Engineer: What is the starting design, and how does it sit? The target is bacterial ribulose-6-phosphate epimerase, and the binder is a 65-residue minibinder.

Target: MANFIIELSIHAEVLNGLAFRLIDKIHDAGLKAGVVLNPETPVSTIFPYIDLLDKVTIMTVDPGFAGQRFLESTLYKIQELRQLRVQNGYHYIIEMDGSSSRKTFKQIDVAGPDIYVIGRSGLFGLDDDIAKAWDICSRDYEEMTGKTMPIK

Starting binder: SIKDAAEELARDILGEFIDLDDLDIDVLVISTDDPEPPFIASGYSLEDIELDGDQINVFITVSEV

A model of the two together, with the target as the first chain:
Amino acid sequence: MANFIIELSIHAEVLNGLAFRLIDKIHDAGLKAGVVLNPETPVSTIFPYIDLLDKVTIMTVDPGFAGQRFLESTLYKIQELRQLRVQNGYHYIIEMDGSSSRKTFKQIDVAGPDIYVIGRSGLFGLDDDIAKAWDICSRDYEEMTGKTMPIK
Amino acid sequence: SIKDAAEELARDILGEFIDLDDLDIDVLVISTDDPEPPFIASGYSLEDIELDGDQINVFITVSEV
Repeated sequence: MANFIIELSIHAEVLNGLAFRLIDKIHDAGLKAGVVLNPETPVSTIFPYIDLLDKVTIMTVDPGFAGQRFLESTLYKIQELRQLRVQNGYHYIIEMDGSSSRKTFKQIDVAGPDIYVIGRSGLFGLDDDIAKAWDICSRDYEEMTGKTMPIK
Repeated sequence: SIKDAAEELARDILGEFIDLDDLDIDVLVISTDDPEPPFIASGYSLEDIELDGDQINVFITVSEV
């Protein structure tokens, strides 16, 4: 029998004035609660409710940029979240989303998120056959980071 | 479907607080034995893939339209 873990993440910019009530309702429904930070939104925005969060997602691209340009400055938020989690005993996992690919794997690995979200540029666009695309992606990751991709 | 049910749940929770016409809801469903897998492939639907794990993760992301 499959176990379901359901996680609801909301952009912090949508939560203006609503964060505590929404997080409480999400948890009352038996769900995990997360927040997504757009590139220009600092980690300090979530400080009032950061201890309640199960996940924080850092957007590393601005959807308004052509070609989804990777924004290196957002990686400092991942490092900040790692430090805060250790220092305060917070429980959130750290996810990144935006232009994960061969070109960015090394920088992202140094910043140290727990989860990579990978889309077209880093995976699906590499081959029409998903199994071959994963093989290429795994080799890209290993080549650029020196680490075996921790998949499955 | 799991994706349809997850979207409906998100709308039910959010609708009291936020105008749903201003929101975009995206659902990603992943079958895995690890609840926090290090890599997530966006754009897959488990409705199109055989489930091969004991745990199903449903990630619902809400953004402004």

Analyst: Binder strand 3 pairs through backbone hydrogen bonds with the target from N3 to H11, while strand 2 and its flanking loops pair with target Y116 and I118. Helix 1 and the following loop lie against target L8, L22, K25 and L31. All structures and binding effects here are computed rather than measured, so they may be mistaken.

Engineer: What do I56R and V58F do together, in strand 3?

Analyst: Predicted affinity is lower. Both original residues pair with the target strand, I56 resting against target A2 and F4, and V58 against I6. The variant has no reliable placement. Charge or bulk may disturb this hydrophobic fit, but the edits cannot be separated.

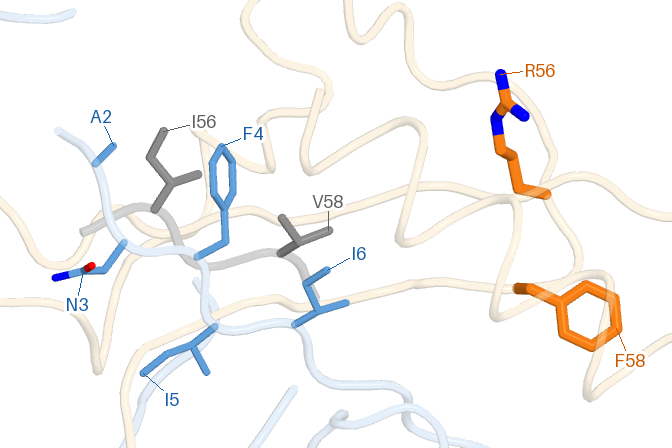
I56R and V58F overlaid on the earlier pose near target A2, F4 and I6, with old side chains gray, new ones orange and target residues blue. Only one of the repeated predictions is pictured each time, with dashes for its possible hydrogen bonds; only those that persist from model to model count as bonds in the text.

Engineer: And L14E, in helix 1?

Analyst: Predicted affinity is much lower. L14 only grazes target I10 and L22, yet the binding mode becomes uncertain with glutamate. A charge is probably costly in such oily surroundings.

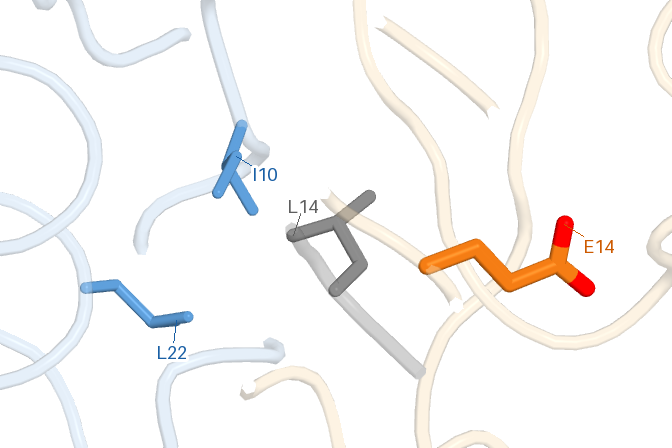
L14E beside target I10 and L22.

Engineer: How about D54E with V62I, both in strand 3?

Analyst: The pair gives lower predicted affinity. Binder D54 bonds to the backbone of target N3, while V62 pairs with S9 and H11 and leans on I10. Both edits are conservative, but no dependable pose emerges, and neither can be singled out here.

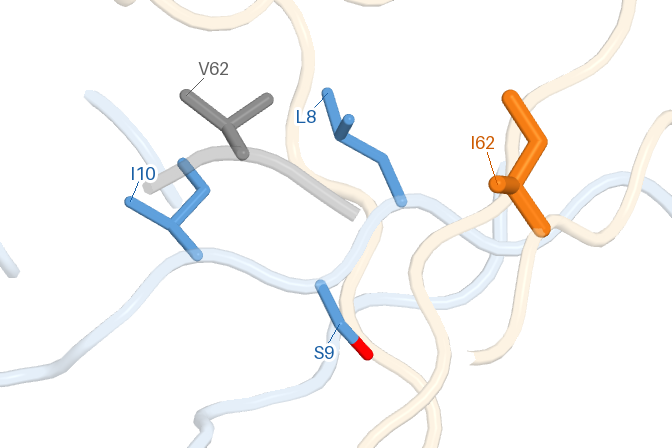
V62I overlaid on the earlier pose near target L8, S9 and I10.

Engineer: What about I56Y?

Analyst: Tyrosine lowers predicted affinity and leaves the placement unclear. The space beside target A2 and F4 may suit compact, strand-favoring isoleucine better than a long ring with a polar tip.

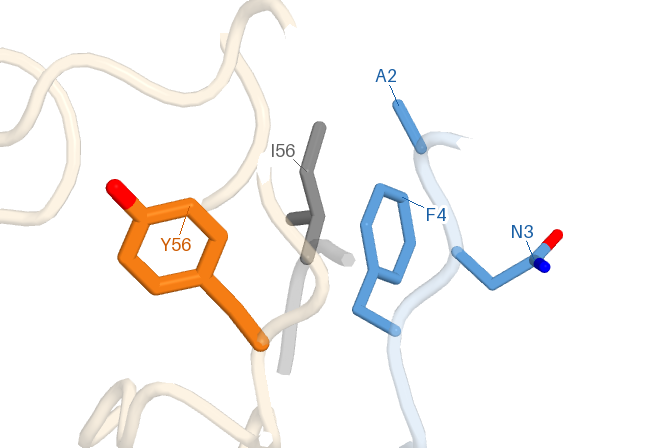
I56Y beside target A2, N3 and F4.

Engineer: Suppose I13E in helix 1 comes with I40K in strand 2?

Analyst: Predicted affinity comes out lower. Binder I13 lies against target L8 and K25, and I40 rests on I115 while pairing with Y116 and I118. The variant's pose is unresolved. Either new charge could spoil a nonpolar contact.

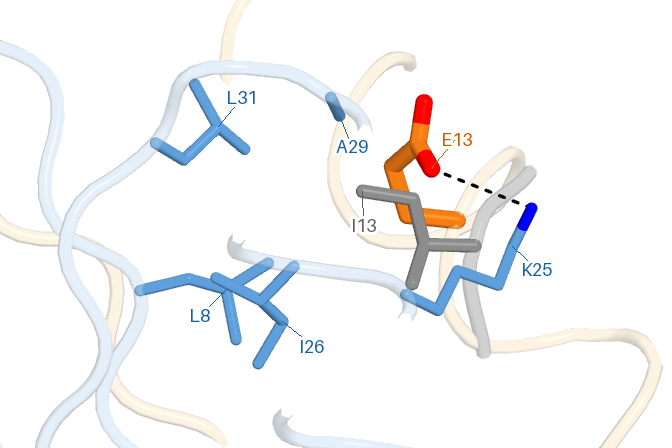
I13E among target L8, K25, I26 and L31.

Engineer: What does D54Q do?

Analyst: It has lower predicted affinity, with no trustworthy pose. The bond from binder D54 to target N3 uses the backbone, which glutamine shares, so the contacts do not explain this.

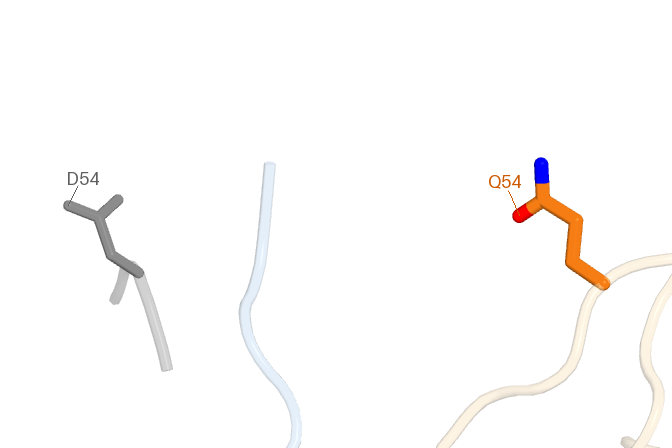
D54Q overlaid on the earlier pose, with no target residue near enough to draw.

Engineer: And D54E alone?

Analyst: Predicted affinity is lower and the placement uncertain, even with the charge preserved. Both replacements are longer than aspartate, whose short side chain may support the binder's local shape. This edit could also account for the earlier paired result, leaving the effect of V62I unknown.

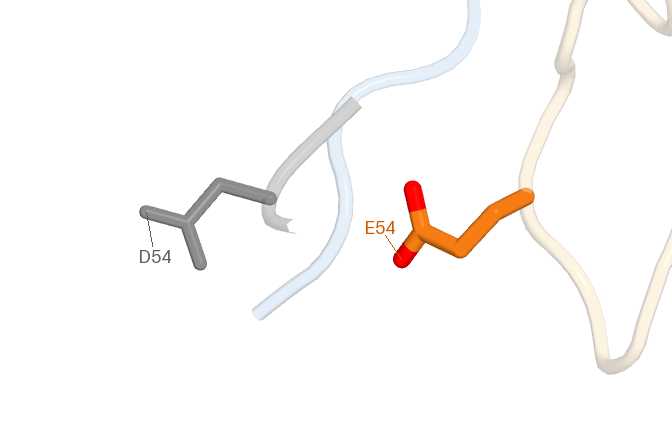
D54E overlaid on the earlier pose, with no target residue in range.

Engineer: How does V62H fare?

Analyst: Histidine brings lower predicted affinity. Valine gives target I10 a small hydrophobic partner within the paired strands. A polar ring plausibly fits less well, though the variant's position is too uncertain to tell.

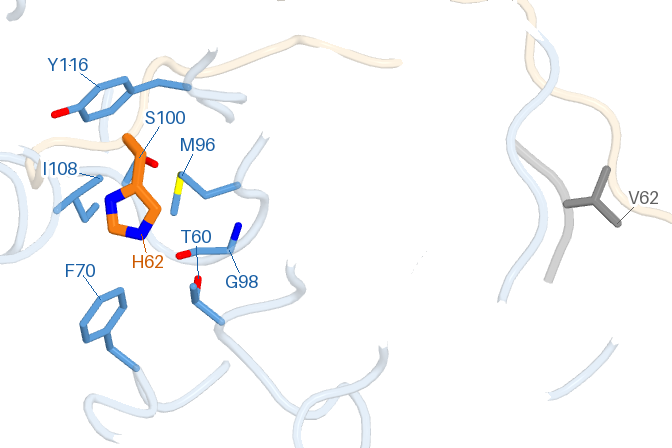
V62H with target T60, F70, M96 and Y116.

Engineer: What about E36G, in a loop?

Analyst: Predicted affinity is essentially unchanged. Binder E36 touches target I93, whereas glycine makes no lasting contact, so that interaction seems dispensable. The starting design remains the baseline, with none of these edits kept.

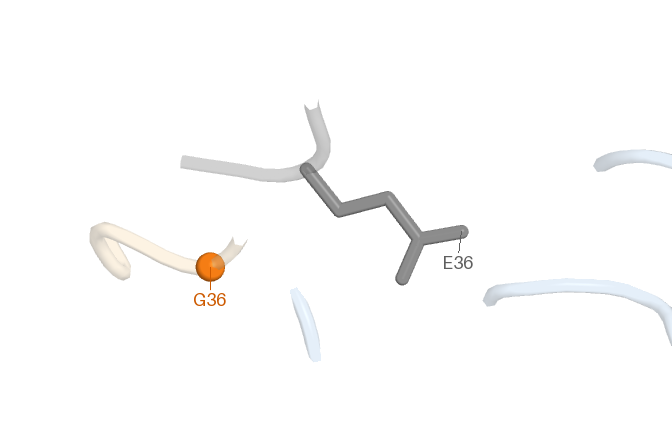
E36G with the old binder overlaid on the new pose and no target residue in range.

Engineer: And I60F, in strand 3?

Analyst: For this variant, predicted affinity is lower. Binder I60 pairs with target E7 and S9 and nestles against L8. Phenylalanine yields no convincing pose despite being hydrophobic, which suggests that size and shape matter too.

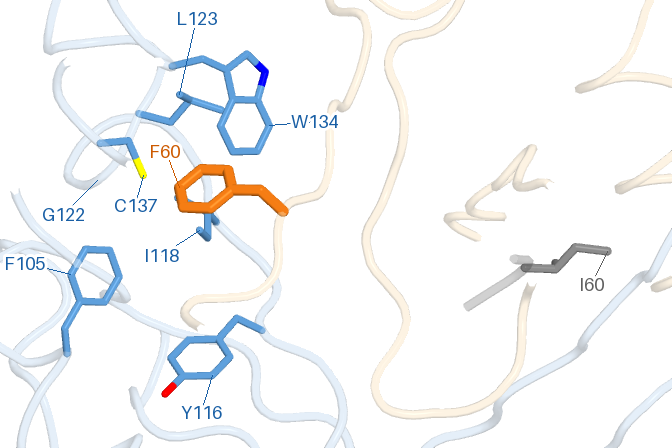
I60F overlaid on the earlier pose near target F105, Y116, I118 and W134.

Engineer: What happens with F59L and E64R, on the same strand?

Analyst: Predicted affinity is higher, and this becomes the baseline. L59 keeps the contact that F59 makes with target E7. Binder E64 rests against target V14, whereas R64 instead hydrogen-bonds to the backbone of E13. Arginine's long reach and donor groups suit a backbone carbonyl, but either edit could supply the gain.

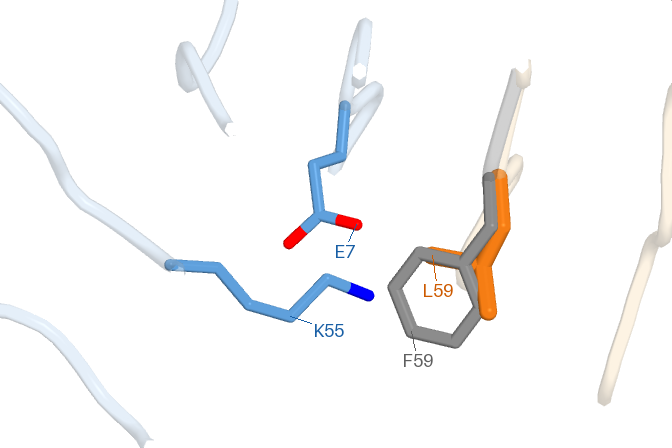
F59L beside target E7 and K55.

Engineer: How about D12N in helix 1 with S42E in a loop?

Analyst: Together they make predicted affinity much lower. Binder D12 just brushes target K25, and S42 bonds to the backbone of I118. No clear binding mode remains. Glutamate might crowd that pairing, or asparagine might forfeit an attraction to the lysine. Neither edit is kept.

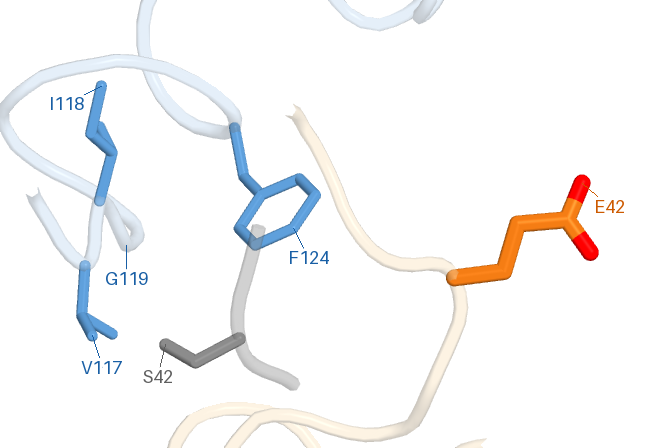
S42E overlaid on the earlier pose near target V117, I118, G119 and F124.

Engineer: What does I49D do, in the loop before strand 3?

Analyst: It gives higher predicted affinity and joins the baseline. Neither residue touches the target consistently, so the contacts offer no explanation. Aspartate may simply suit the binder's loop better.

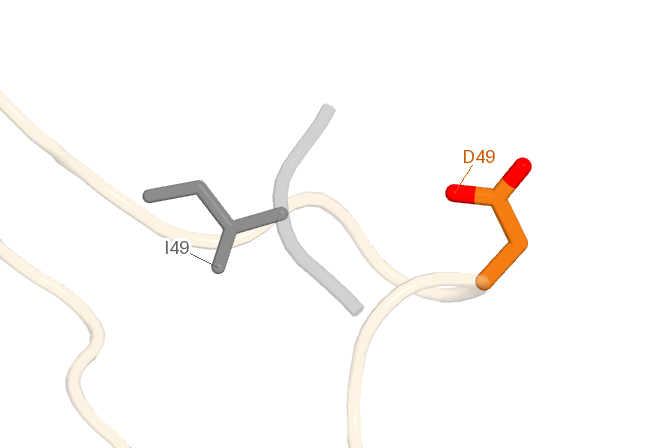
I49D with the old binder overlaid on the new pose and no target residue in range.

Engineer: And G43I, in the loop after strand 2?

Analyst: Predicted affinity is far lower. Binder G43 skims target F124, and with isoleucine the placement is doubtful. The loop may need glycine's small size or its unusual backbone angles. The baseline stands.

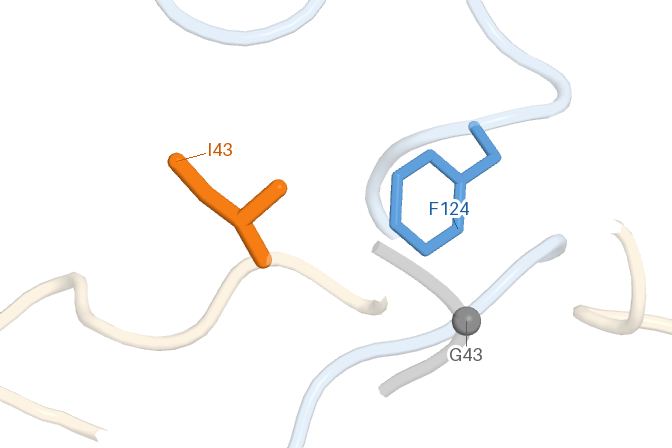
G43I overlaid on the earlier pose beside target F124.

Engineer: What about L14W?

Analyst: With tryptophan, predicted affinity is much lower, so leucine stays. In this baseline L14 sits against target L22, while the variant has no settled pose. Taken with L14E, this suggests a need for a nonpolar side chain of moderate size.

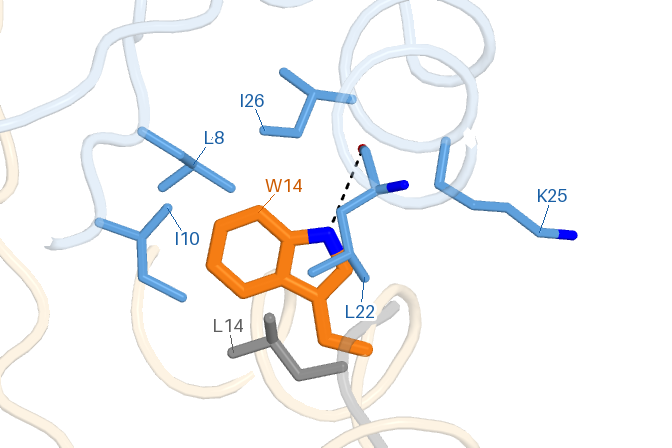
L14W among target L8, I10, L22 and I26.

Engineer: How do L9F in helix 1 and P37V in a loop fare together?

Analyst: Much lower predicted affinity results, and both are dropped. Binder L9 meets target L31, while P37 has no persistent partner. The variant cannot be placed reliably. The ring might crowd the helix interface, or losing proline might loosen the loop.

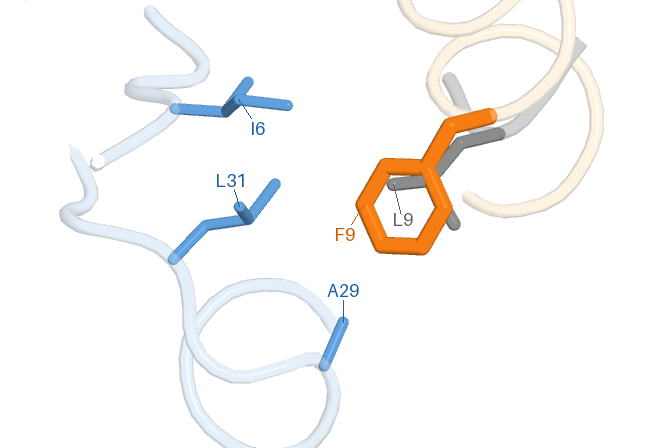
L9F near target I6, A29 and L31.

Engineer: And P38K, just before strand 2?

Analyst: Predicted affinity is higher, so the edit is kept. Lysine retains proline's backbone bond to target Y116 and its contact with P150, and also lies against Y116. Its long methylene chain can cover an aromatic surface while the charged tip stays solvated, which may explain the gain.

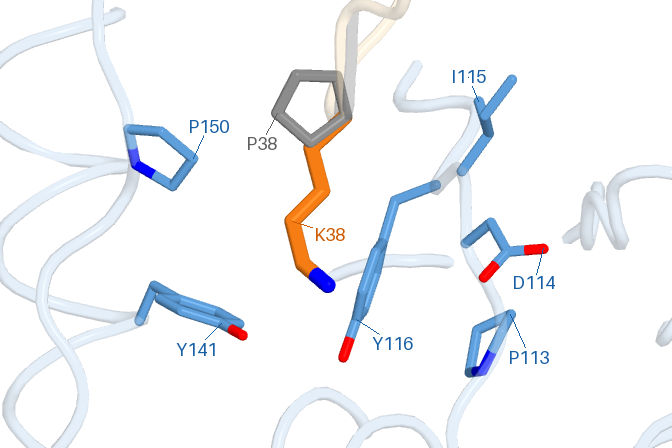
P38K near target D114, Y116, Y141 and P150.

Engineer: Which design comes out best overall?

Analyst: The one carrying P38K, I49D, F59L and E64R. Its predicted affinity is much higher than the starting design's, and its interface is modelled with confidence.

Final binder: SIKDAAEELARDILGEFIDLDDLDIDVLVISTDDPEPKFIASGYSLEDDELDGDQINVLITVSRV

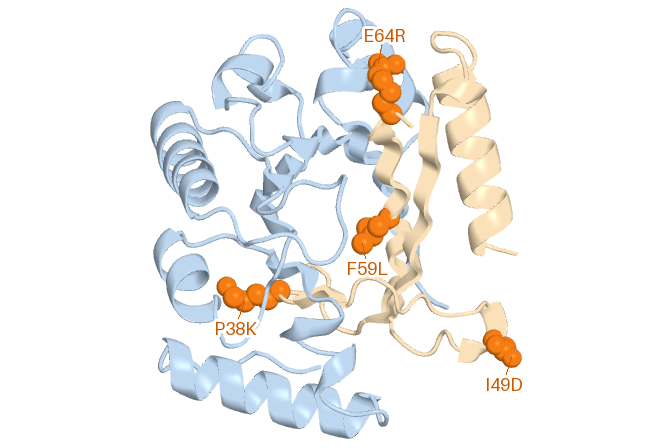
The whole final complex, with the target pale blue, the binder pale orange and side chains that differ from the start as orange spheres.

Engineer: So what does this target want from a binder?

Analyst: The predictions favor backbone pairing with both target segments, N3 to H11 and Y116 to I118. Compact, branched hydrophobic residues line these pairings at binder I40, I56, V58, I60 and V62. On the helix side, binder L9, I13, L14 and F17 supply nonpolar contacts, and E16 forms a salt bridge with target K25. Binder F39 lies among target Y116, W134 and Y141, though no variant probes it.

The predictions also favor lysine at binder position 38, aspartate at 49 and 54, glycine at 43, and L59 together with R64. They argue against rings at 56, 60 and 62, charge or extra bulk at 14, and a bulky residue at 43. Even light contacts deserve care, since single edits at L14 and G43 make predicted affinity much lower.